# Substitutions in a minibinder against pyocin activator protein PrtN

The target was pyocin activator protein PrtN from Endozoicomonadaceae.

Target sequence: MNTELMLFAKYEKPYVRLEEVCDEFFGLCEKKAKAAAASQQLPVPVVRLTESRKSPMMIRLSDLASYLDTRHQTYSNTWEKVRSVR

Starting binder sequence: SASEETLEYLRSLIRELREAVRNASSGRERRKARMEYRFALRLYRRALRRFRREERRRRGRGSQ

All structures and binding outcomes reported here were computed, not measured.

## 1. Design L17K

Binder L17, in helix 1, only grazed target L5. The substitution L17K was judged neutral for predicted binding and was not retained. Lysine lay against target N2 and L5, so its long side chain reached further without evident benefit.

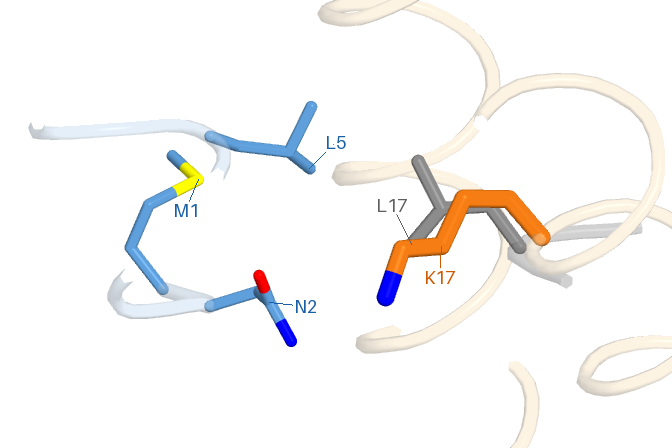
L17K with target M1, N2 and L5, showing the old side chain in gray, the new one in orange and target residues in blue. These views use one predicted model apiece and draw its polar contacts as dashes; a bond that most other predictions lack is treated as absent in the text.

## 2. Design L10M

L10M replaced a helix 1 leucine that rested on target F8. The predicted effect on binding was neutral, and leucine stayed. Methionine kept the F8 contact, probably because it is similarly nonpolar and similar in size.

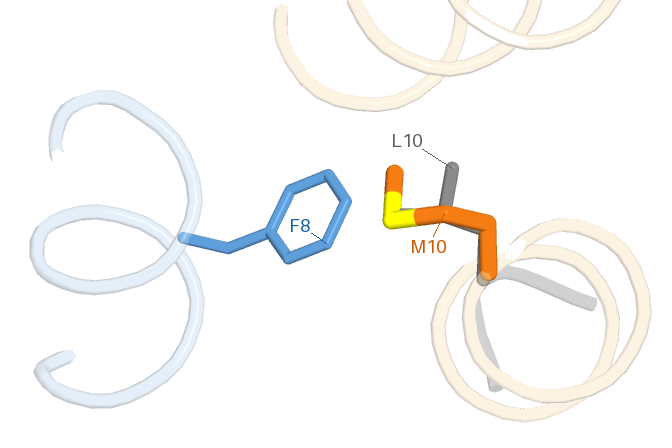
L10M with target F8.

## 3. Design L43V

Binder L43, in helix 2, packed against target F8 and A9. In predicted binding, L43V made the binder inferior to the working design. No reliable bound structure emerged. Valine, shorter and branched next to the backbone, may have covered these nonpolar residues poorly.

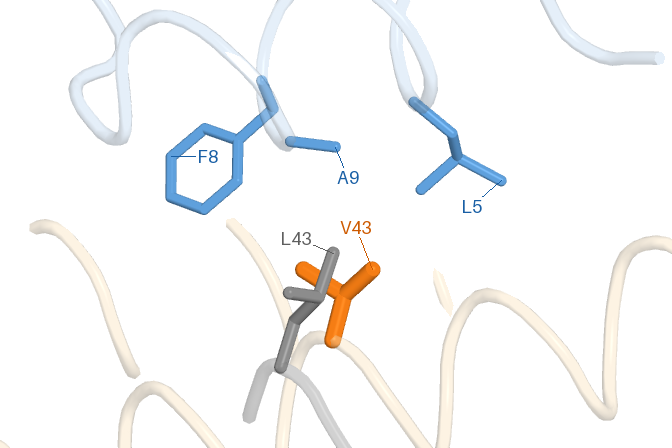
L43V with target L5, F8 and A9.

## 4. Design T6H

T6H changed a helix 1 threonine that contacted target F8. The variant showed a loss in computed affinity. Its placement on the target was uncertain, though the larger imidazole ring may have fitted badly beside F8.

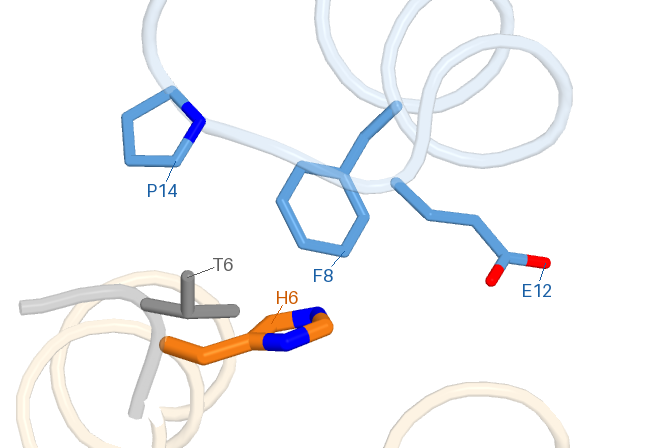
T6H with target F8, E12 and P14.

## 5. Design A40R

Binder A40, in helix 2, made marginal contact with target L5. When A40R was set against the working design, its predicted binding was inferior. The complex could not be modelled with confidence. A long, charged side chain plausibly lacked room next to L5.

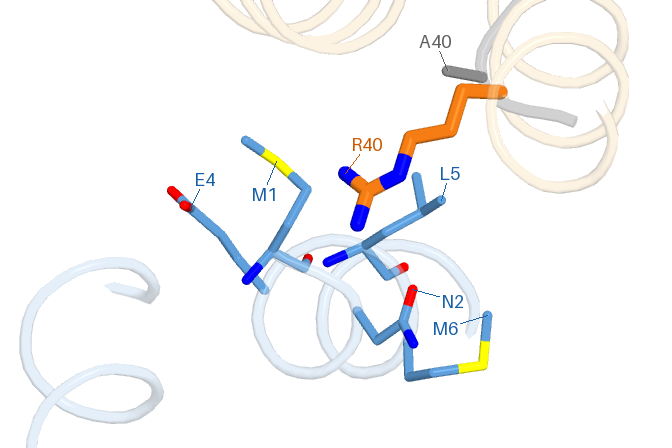
A40R, overlaid on the earlier design's pose, with target M1, N2, E4, L5 and M6.

## 6. Design A40T

A40T replaced the same alanine at the edge of target L5. It was judged detrimental to predicted binding and gave no dependable pose. Since even threonine was disfavored, the position probably offered little space or tolerated polar groups poorly.

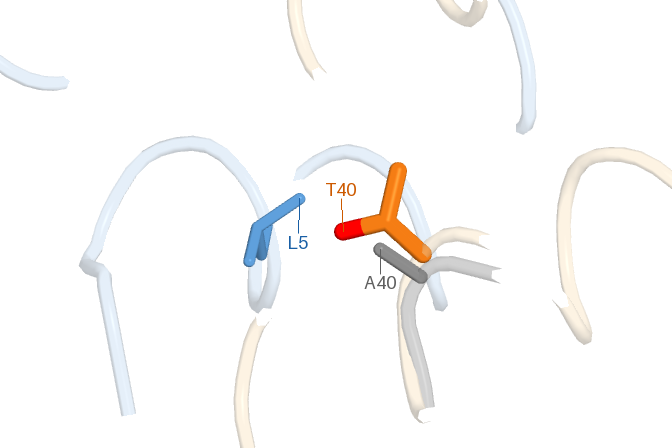
A40T with target L5.

## 7. Design R57A

Binder R57, late in helix 2, had no persistent contact with the target. The effect of R57A on modelled binding was neutral, and it was not adopted. Alanine formed no lasting contact either, consistent with a position outside the interface.

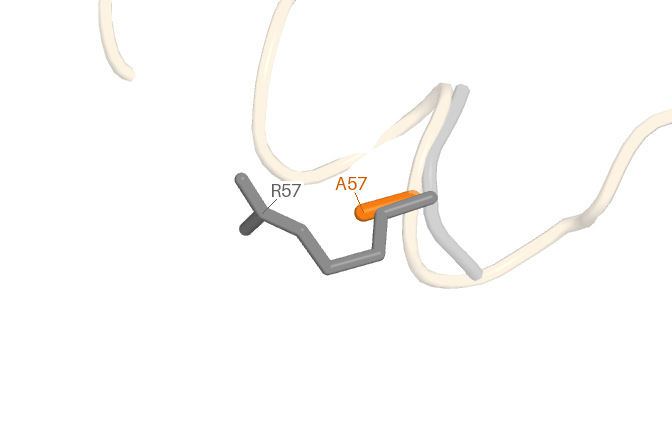
R57A, with no target residue near enough to be drawn.

## 8. Design E36K

Binder E36, in helix 2, lay against target N2 and L5. E36K left the binder inferior to the working design in predicted binding, with no well-defined bound position. The charge reversal may have been unfavorable near the target's amino terminus, which would normally be positive.

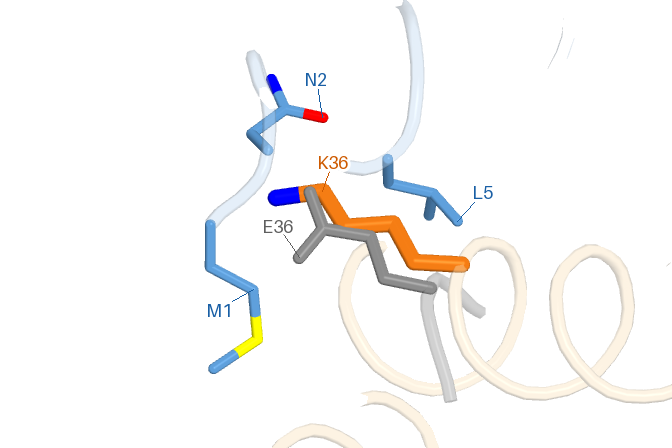
E36K with target M1, N2 and L5.

## 9. Design E36D

E36D shortened the same glutamate, next to target N2 and L5, by one methylene group. The variant showed a gain in predicted affinity and became the working design. Aspartate touched the same two residues, so the contacts did not explain the gain. It may have held the negative charge in a better position.

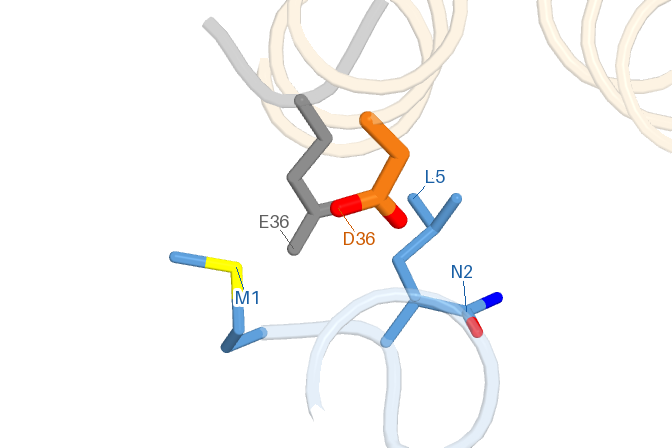
E36D with target M1, N2 and L5.

## 10. Design Y9Q

Binder Y9, in helix 1, hydrogen-bonded to target E4 and packed against E4, F8 and P14. Compared with the working design, Y9Q was far inferior in predicted binding. No trustworthy complex was obtained. Glutamine can form hydrogen bonds, but presumably could not replace the broad aromatic face.

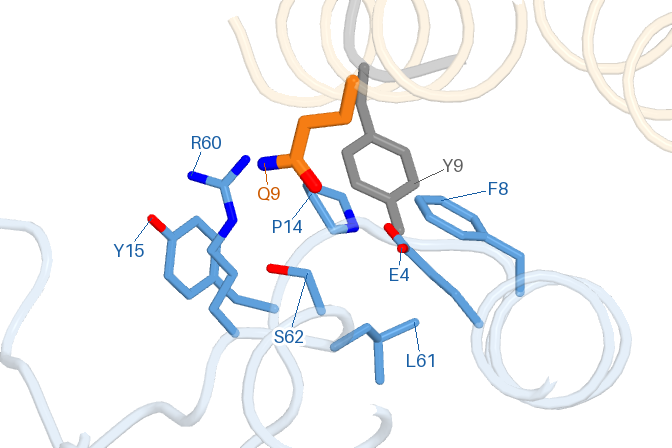
Y9Q with target E4, F8, P14, Y15, R60, L61 and S62.

## 11. Design L10W

L10W put tryptophan in place of the binder leucine adjoining target F8. It was judged strongly detrimental to predicted binding, and the binder's position was unresolved. Given that methionine was tolerated, the rigid indole was probably too bulky.

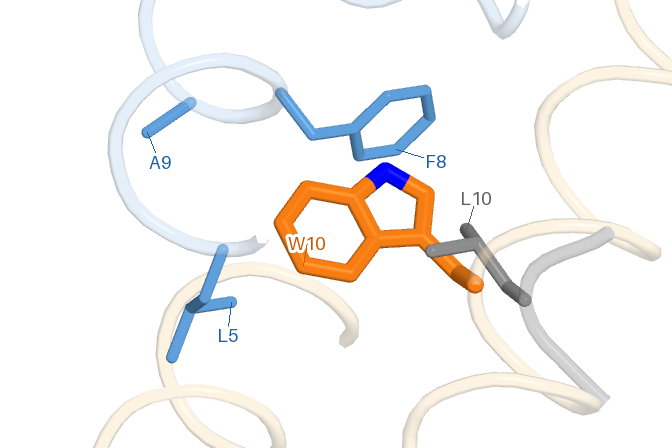
L10W with target L5, F8 and A9.

## 12. Design Y9H

Y9H replaced the binder tyrosine that spanned target E4, F8 and P14. The predicted effect on binding was negative, again without a reliable pose. The loss was smaller than with glutamine, suggesting that a ring helped but that histidine lacked tyrosine's reach.

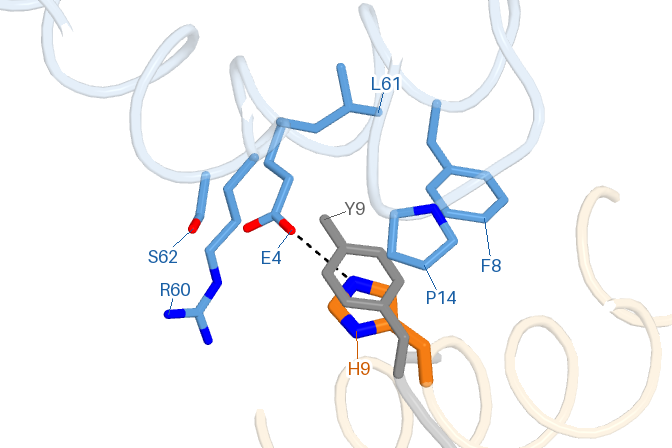
Y9H with target E4, F8, P14, R60, L61 and S62.

## 13. Design L17A

In the working design, binder L17 now rested on target L5. L17A left the binder on par with that design in computed binding, and leucine was kept. Alanine had no stable target contact. As with lysine, the result implied that this side chain contributed little.

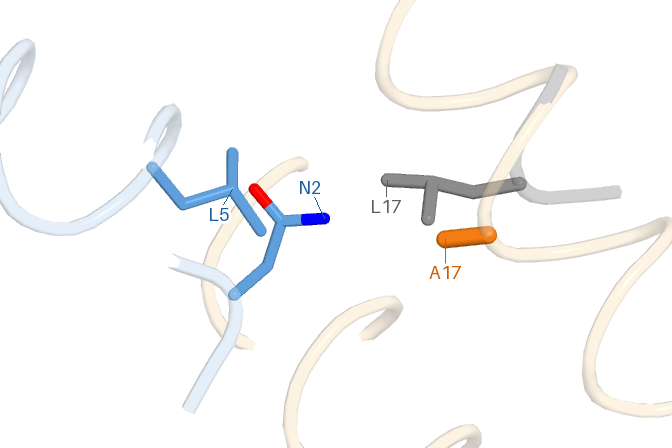
L17A with target N2 and L5.

## 14. Design R50N

Binder R50, in helix 2, formed a salt bridge with target E12. R50N showed no appreciable change in predicted affinity and was not carried forward. Asparagine only brushed E12. The bridge may have been dispensable because binder R46 also paired with that glutamate.

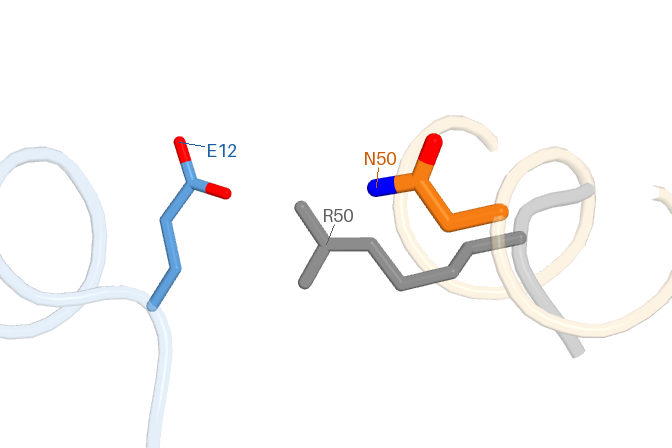
R50N with target E12.

## 15. Design A47L

Binder A47, in helix 2, made no consistent target contact. Set against the working design, A47L was superior in predicted binding and was carried forward alongside E36D. Leucine reached target F8, probably burying more of its ring. Elsewhere, binder L17 gained contact with target N2 and binder D36 with target M1, while binder E16 came close to the like-charged target E4.

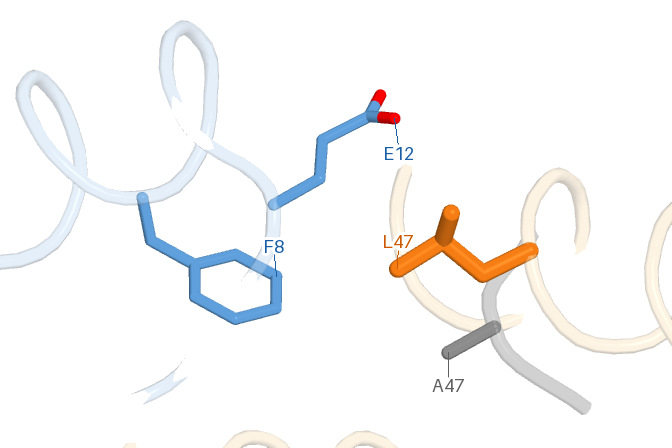
A47L with target F8 and E12.

## 16. Design L43S

L43S replaced the binder leucine covering target F8 and A9. It was judged highly unfavorable for predicted binding, and no credible bound arrangement resulted. Small, polar serine likely gave up even more nonpolar packing than valine had.

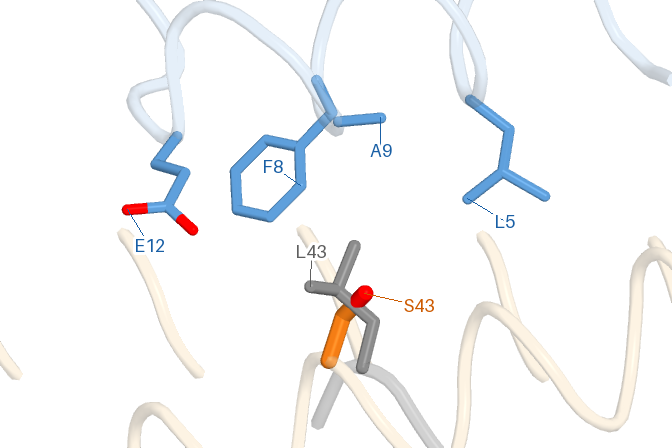
L43S with target L5, F8, A9 and E12.

## 17. Design L43I

L43I exchanged that leucine, on target F8 and A9, for its isomer. The effect on computed binding was negative. Isoleucine kept both contacts, but binder D36 and F39 lost target M1, F39 gained target M6, and binder E16 was no longer near target E4. Branching next to the backbone, shared with valine, may have disturbed the fit.

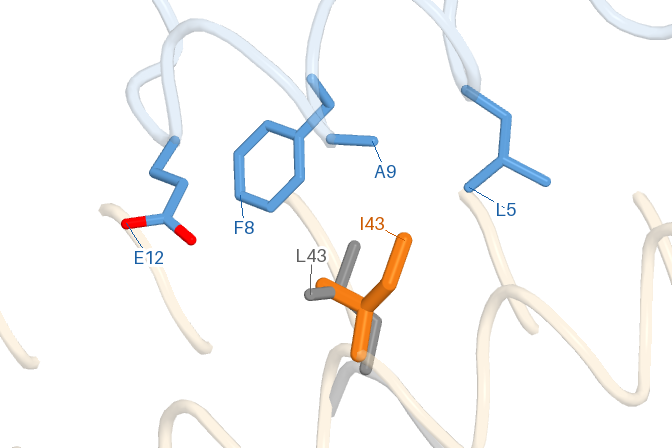
L43I with target L5, F8, A9 and E12.

## 18. Design E16R

Binder E16, in helix 1, sat near target E4, bringing two negative charges together. In predicted binding, E16R made the binder far superior to the working design, and it was retained. Arginine formed a salt bridge with E4, so a likely repulsion was replaced by attraction.

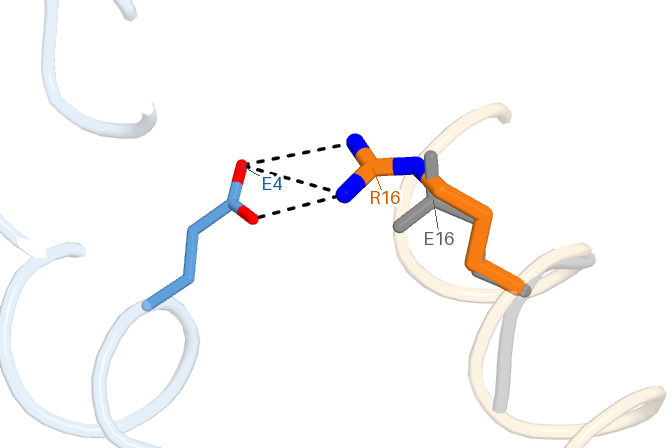
E16R with target E4.

## Final design

The best design combined E16R, E36D and A47L. Its interface was modelled with confidence, and its predicted binding was far better than that of the starting binder.

Final binder sequence: SASEETLEYLRSLIRRLREAVRNASSGRERRKARMDYRFALRLYRRLLRRFRREERRRRGRGSQ

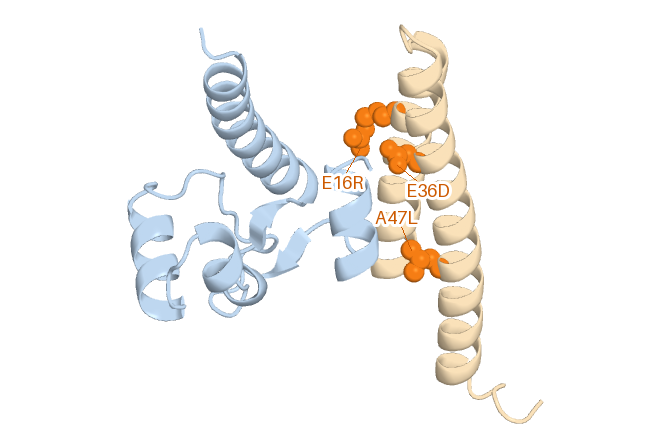
The whole final complex, with the target in pale blue, the binder in pale orange and the side chains that differ from the start as orange spheres.

## What the predictions favor against PrtN

The predictions favored close nonpolar packing on the target's first helix, at L5, F8 and A9. Binder T6, Y9, L10, L43 and L47 surrounded target F8, while binder L13, D36, F39 and A40 met target L5. Position 9 preferred tyrosine, which combined ring packing with a hydrogen bond to target E4. Position 43 preferred leucine even over isoleucine, position 47 favored leucine over alanine, and position 10 accepted leucine or methionine.

Around this core, the predictions favored complementary charge. Arginine at binder position 16 paired with target E4. Aspartate suited position 36 and, in the final model, hydrogen-bonded to the backbone of target N2. Binder R46 and R50 both paired with target E12, although R50 was replaceable and R46 was not varied. Positions 17 and 57 were also insensitive to the substitutions tried.

The predictions argued against added bulk at binder positions 6, 10 and 40, smaller or β-branched side chains at 43, loss of the tyrosine at 9, lysine at 36, and a negative charge at 16 facing target E4.